Scientist: The target is a MaoC-like domain-containing protein from Actinomycetes: MATNRVTAAEVRPGASWSRLLVQHLTRGQIVQYAGASGDFNPLHTDEPYAVGVAGYPSVFAHGMLTMALAGSALTDLFGADSLARFGGRFRAQVWPDDTLTAGLRVEECSEDGSSAVIALRVVNQLEIVVFEGSADVRVGRRSAV

The starting minibinder is: GKVKLKFTAEVDEDGDVELEVRVLPADAPEDDPDAVYIVVDEDADVPDVLYDNADAINDLGVDAYSLRAAR

This is the structural model for those sequences.
Amino acid sequence: MATNRVTAAEVRPGASWSRLLVQHLTRGQIVQYAGASGDFNPLHTDEPYAVGVAGYPSVFAHGMLTMALAGSALTDLFGADSLARFGGRFRAQVWPDDTLTAGLRVEECSEDGSSAVIALRVVNQLEIVVFEGSADVRVGRRSAV
Amino acid sequence: GKVKLKFTAEVDEDGDVELEVRVLPADAPEDDPDAVYIVVDEDADVPDVLYDNADAINDLGVDAYSLRAAR
Repeated sequence: MATNRVTAAEVRPGASWSRLLVQHLTRGQIVQYAGASGDFNPLHTDEPYAVGVAGYPSVFAHGMLTMALAGSALTDLFGADSLARFGGRFRAQVWPDDTLTAGLRVEECSEDGSSAVIALRVVNQLEIVVFEGSADVRVGRRSAV
Repeated sequence: GKVKLKFTAEVDEDGDVELEVRVLPADAPEDDPDAVYIVVDEDADVPDVLYDNADAINDLGVDAYSLRAAR
């Protein structure tokens, strides 16, 4: 596997990573997610409804799209089969044109770095937290150093 | 091989939704009536499962966050 996966030797308290999740999220990406997920709630898909009935500035992304993007940052770093648990709280709406960045930090880890609790926050371009959570991960082979 | 994903959601005192997925053995009992269970290949990418299955997972009340934000 030719990847830049995190090794157990890199897993230590306070270790951190930052990953761009999406730059200038489009309405097309939101509609694509609606199709893929089957979630056609009009707050995400129907601009006249979101603006004229619900009173929002525009449609906005599903919370689950943000969680899926955050999950991809985890599995890009630790591997697809690394997750034992992933969870979090949806803290704010994600709007069209938002740029999202995930911050990940080792909160706890085993002595050999083979397992960890990873704290995760997703912020937008204004540093507003839109998703905040954590994951329990299993980490690949740790170097003896 | 297969694993079982268990999705649960809670709504906290402030009305915010918390969603969690746990990876269980494929033969784990489905003993939580408030959870959604999805069996997948053991190498399945959990973010892809979230991406593709949000409608089924929304029965946990995750979309309620979107509706509350309308306030």

How does it sit?

Colleague: Its second strand pairs with the target's backbone from A84 to F90. Its helices cover a largely nonpolar surface around target M64 and A68, and its tail loop reaches target H44 and Y56. All structures and binding changes here are computed, not measured, reflecting how a model judges each variant's interface.

Scientist: What comes of E to R at binder position 18 and Y to D at 65?

Colleague: The pair is predicted to improve binding and becomes the current lead. Strand position 18 shifts from target G88 to R89. In the tail, Y65 lay against target F90 to A92, whereas D65 hydrogen-bonds to target H44 and the G63 backbone. These donors probably suit a carboxylate, despite the target's nearby D39.

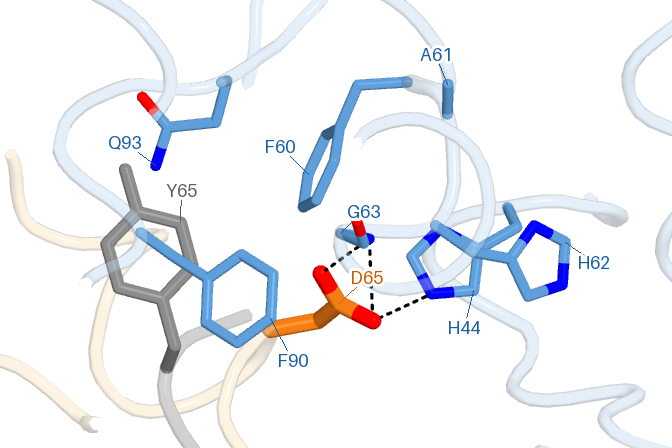
Y to D at position 65 near target H44, G63 and F90, with the old side chain gray, the new orange and target residues blue. Throughout, dashed lines are the polar contacts of just the one model drawn; the text goes by what most predictions agree on, which may be fewer bonds.

Scientist: And A to I at position 64, S to G at 66 and L to P at 67?

Colleague: These tail mutations are predicted to be helpful and are carried forward. The larger I64 adds target M64 to alanine's contact with F90. G66 and P67 only graze target Y56, but may shape a turn that lets binder R68's backbone bond to it.

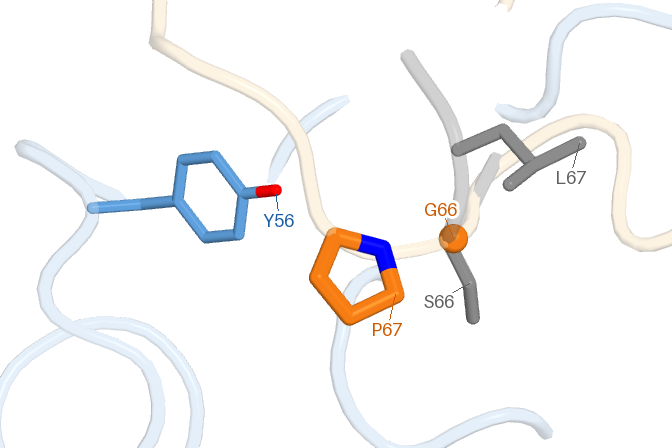
S to G at position 66 and L to P at 67 near target Y56, with the old binder overlaid on the new pose.

Scientist: What about R to H at position 18 and N to Y at 53?

Colleague: They are predicted to impair binding. H18 adds contact with target G88, but position 53 loses its light touch on target S37, and binder Y51's backbone bond to target Y33 disappears.

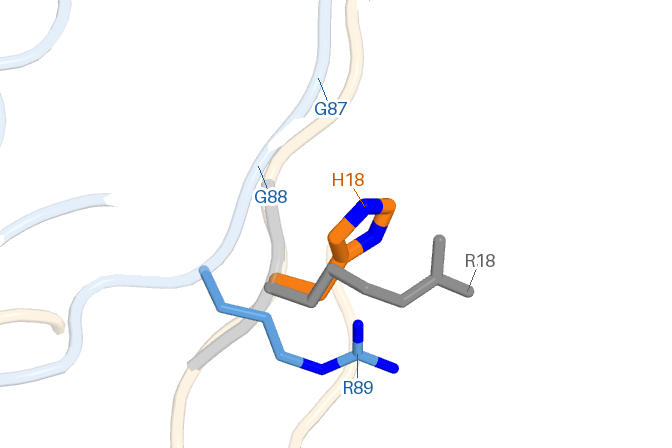
R to H at position 18 beside target G88 and R89.

Scientist: L to P at position 19 and E to I at 42?

Colleague: This round is predicted to be very harmful. Position 19 loses target M64, and binder V17 unpairs from target F90, suggesting that proline distorts the strand. Loop residue I42 merely brushes target D81.

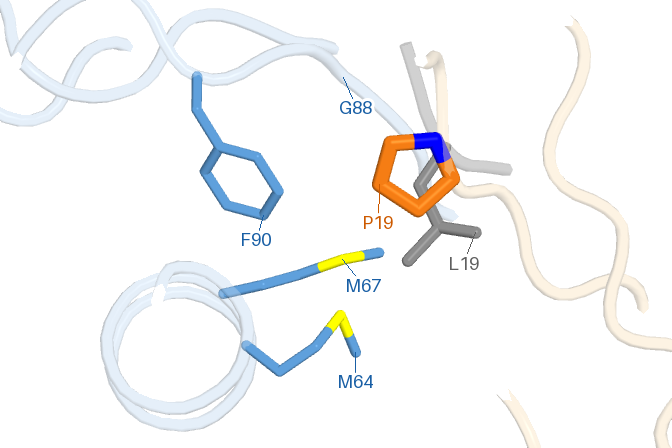
L to P at position 19 near target M64, M67 and F90.

Scientist: R to Y at position 18, I to A at 64 and D to L at 65?

Colleague: Binding is predicted to suffer. Y18 spreads across target G87 to R89, but positions 64 and 65 lose all steady contact. Leucine's side chain cannot make aspartate's hydrogen bonds.

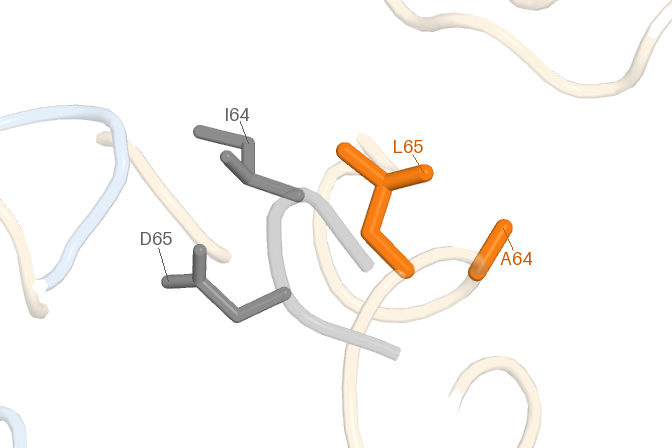
I to A at position 64 and D to L at 65, with the old binder overlaid on the new pose.

Scientist: How about P to L at position 47 and D to E at 55?

Colleague: These helix mutations are predicted to impair binding greatly. L47 trades target T75 for A68, and binder L50 loses target F86, so compact proline may seat the first helix better. Position 55 loosens against target G38.

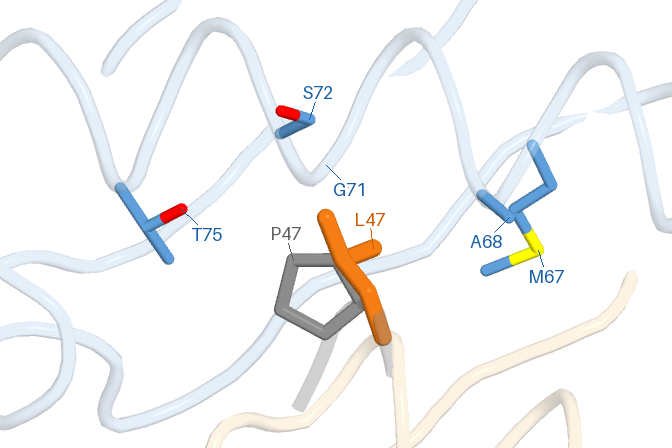
P to L at position 47 near target A68, G71 and T75.

Scientist: D to R at position 52 and N to D at 53?

Colleague: Together they are predicted to improve binding, and they join the current lead. Position 52 still only skims target A36 and S37, and D53 has no steady partner. Binder I57 regains target M64 while binder A54 loses it, so the contacts offer no clear explanation.

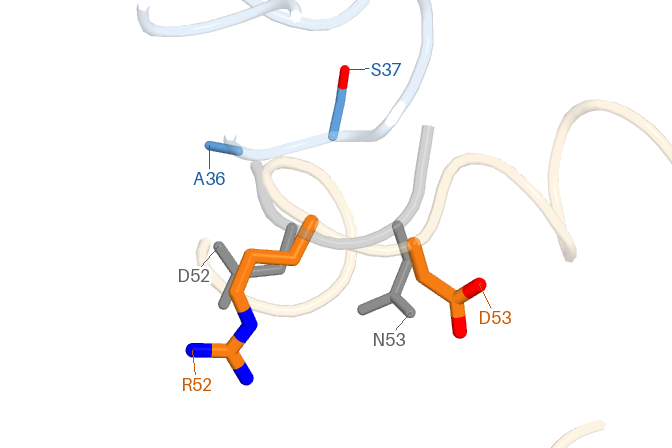
D to R at position 52 and N to D at 53 near target A36 and S37.

Scientist: I to A at position 64 and R to P at 68?

Colleague: That is predicted to be very harmful. A64 keeps target F90 but loses M64, and P68 loses the backbone bond to target Y56. Binder D65 also releases target H62 and G63, suggesting a displaced tail.

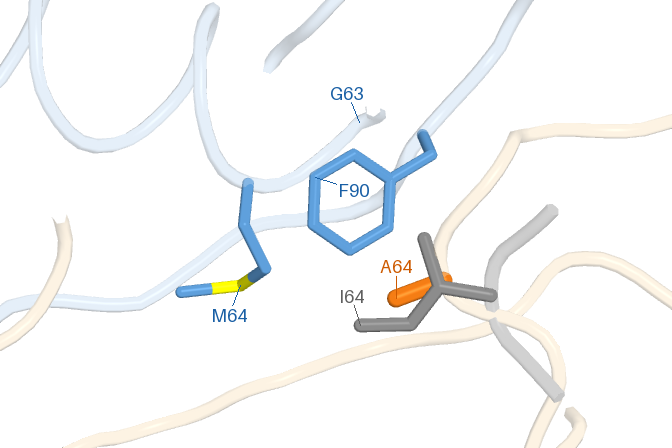
I to A at position 64 near target M64 and F90.

Scientist: What follows from E to D at position 20 and G to L at 66?

Colleague: They are predicted to impair binding. D20 preserves the salt bridge to target R85, while L66 exchanges a backbone bond to target Y56 for contact with target L43. The turn may need glycine's flexibility.

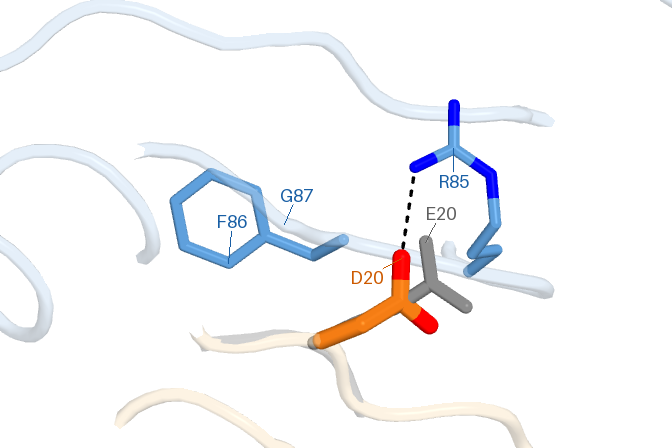
E to D at position 20 beside target R85.

Scientist: R to M at position 22, P to R at 47 and D to L at 65?

Colleague: Predicted binding falls sharply. M22 removes a like-charge pairing with target R85, but R47 loses target G71 and T75, and L65 abandons the polar site for target L43.

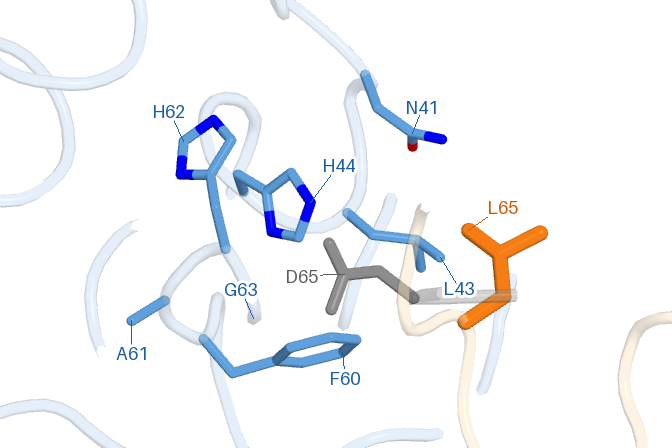
D to L at position 65 near target L43, H44 and G63.

Scientist: D to L at position 65, G to S at 66 and A to R at 70?

Colleague: The combination is predicted to be very harmful. L65 touches target H44 without hydrogen-bonding, S66 loses target Y56, and R70 leaves the target's Y56 and W95 rings, where alanine rested.

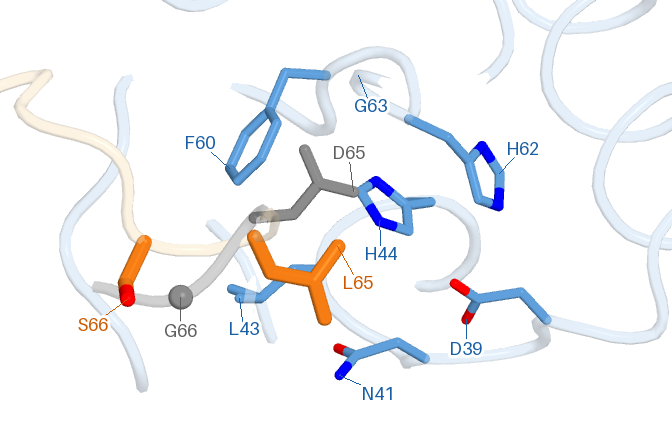
D to L at position 65 and G to S at 66 near target N41 and H44.

Scientist: R to Y at position 18, L to F at 19 and Y to A at 51?

Colleague: These are predicted to impair binding. Y18 gains a hydrogen bond to target R85, but F19 loses target F90. Helix residue A51 seems too small to replace tyrosine against target Y33, A36, L65 and A68.

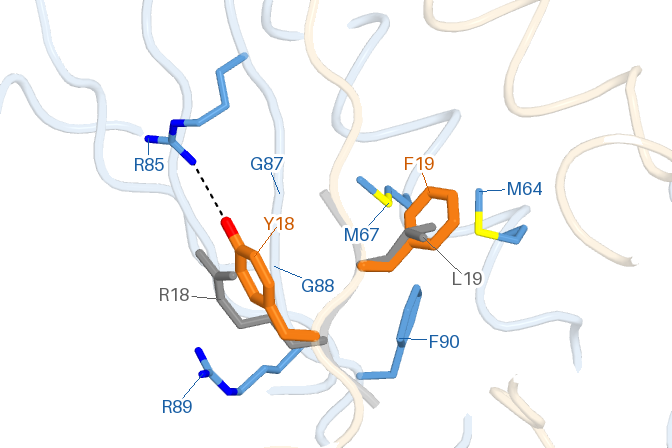
R to Y at position 18 and L to F at 19 near target M64, R85 and F90.

Scientist: And L to Y at position 50, G to Y at 66 and R to W at 71?

Colleague: They are predicted to impair binding severely. Y50 keeps the target's methionines but loses F86. Y66 and W71 disengage, giving up hydrogen bonds to target Y56, R91, Q93 and W95.

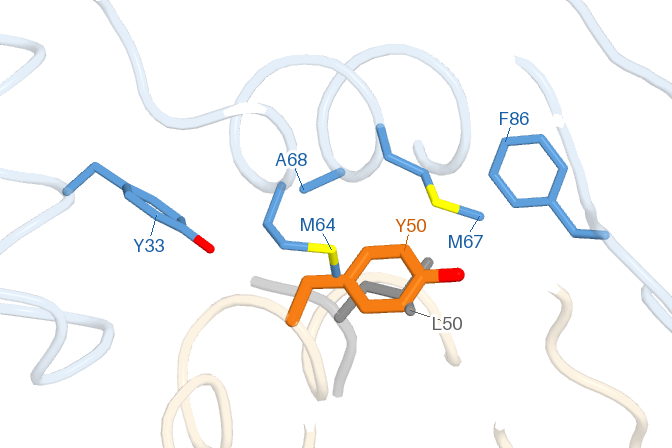
L to Y at position 50 near target M64, M67 and F86.

Scientist: R to N at position 52 and I to A at 64?

Colleague: A large loss of binding is predicted. Both positions keep their partners, so their own contacts don't explain it. Elsewhere, binder I57 loses target M64 and binder D65 loses target H62.

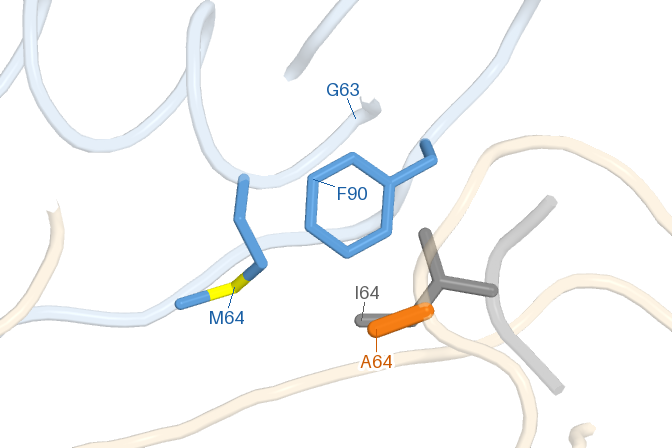
I to A at position 64 beside target G63, M64 and F90.

Scientist: L to R at position 19, D to T at 65 and G to P at 66?

Colleague: This round is predicted to be very harmful. R19 keeps leucine's contacts but brings charge among target M64, M67 and F90, which is probably costly. T65 and P66 both lose their hydrogen bonds to the target.

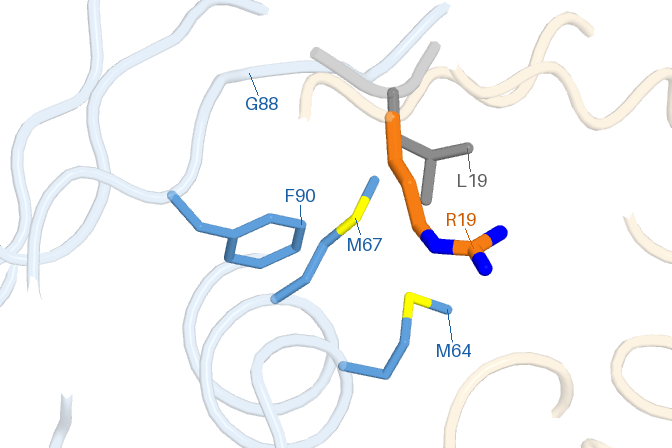
L to R at position 19 near target M64, M67 and F90.

Scientist: What about D to L at position 65 and P to R at 67?

Colleague: The pair is predicted to impair binding greatly. L65 moves from the target's H44 site to F90, A92 and Q93. R67 has no steady partner, and binder G66 loses target Y56, consistent with a rearranged tail.

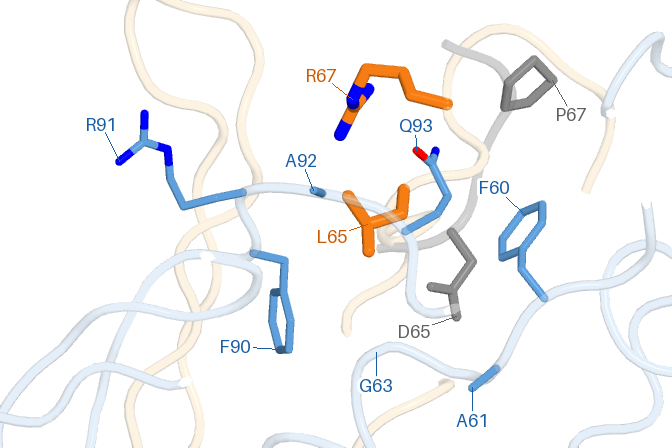
D to L at position 65 and P to R at 67 near target F90, A92 and Q93.

Scientist: R to K at position 18, I to N at 57 and G to S at 66?

Colleague: Binding is predicted to weaken greatly. K18 brings positive charge near target R89, N57 sets a polar group against greasy target M64, and S66 loses the backbone bond to target Y56. Any of these could contribute.

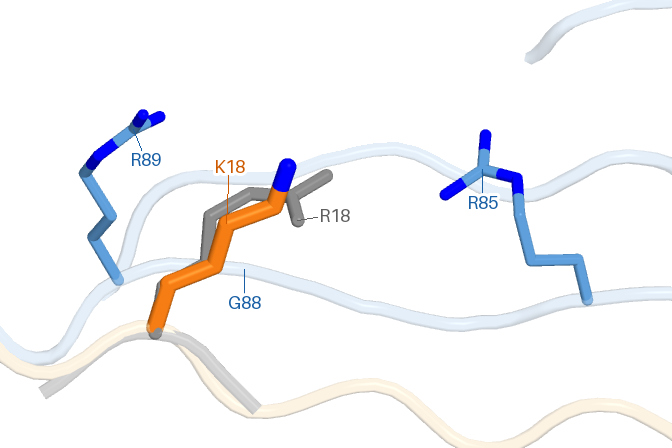
R to K at position 18 near target R85 and R89.

Scientist: L to A at position 50 and R to E at 71?

Colleague: These mutations are predicted to be very harmful. A50 no longer reaches target M64, M67, A68 or F86, probably leaving a hydrophobic gap. E71 detaches, although its charge might seem to suit target R91.

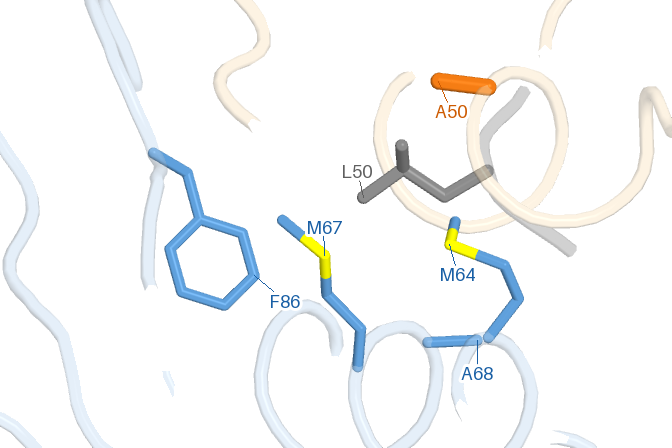
L to A at position 50 near target M64, M67, A68 and F86.

Scientist: R to H at position 18, P to S at 47 and I to F at 64?

Colleague: They are predicted to impair binding. H18 and F64 add hydrogen bonds to the target's backbone at G88 and G63, while S47 loses target T75. These mixed changes leave the cause unclear.

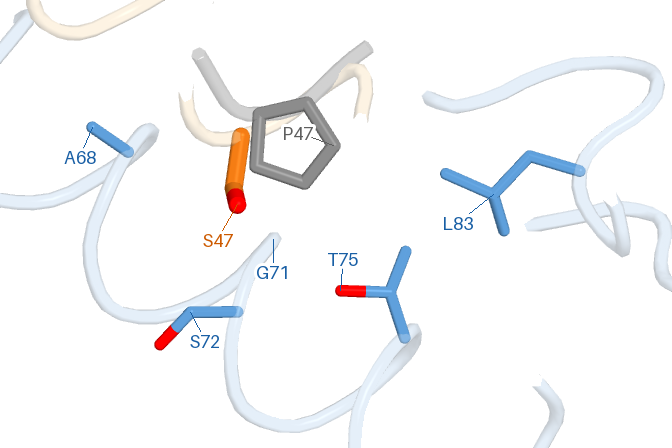
P to S at position 47 near target G71, S72 and T75.

Scientist: Which design is best overall?

Colleague: The one from round seven, predicted to bind far better than the start. It carries R18, R52, D53, I64, D65, G66 and P67: GKVKLKFTAEVDEDGDVRLEVRVLPADAPEDDPDAVYIVVDEDADVPDVLYRDADAINDLGVDIDGPRAAR

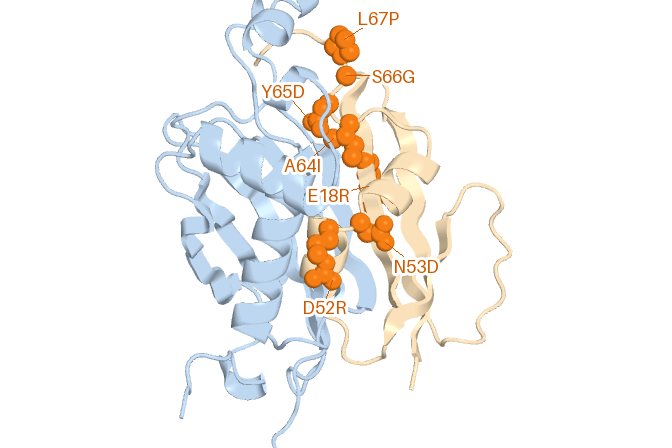
The final complex, with the target pale blue, the binder pale orange and side chains that differ from the start as orange spheres.

Scientist: So what does this target want?

Colleague: Mutations come in groups here, so individual preferences are inferences. The predictions favor a binder strand paired through positions 17 to 23, with acidic D12, D16 and E20 facing target arginines. They favor leucines at 19 and 50 against target M64 and M67, supported by compact P47, aromatic Y51 and nonpolar I57 and I64. In the tail, they favor aspartate at 65 for target H44 and G63, glycine and proline at 66 and 67, small A70, and R68 and R71 with their backbone bonds.

They disfavor proline or charge at 19, shrinking the hydrophobic side chains, leucine at 65 and anything larger than glycine at 66.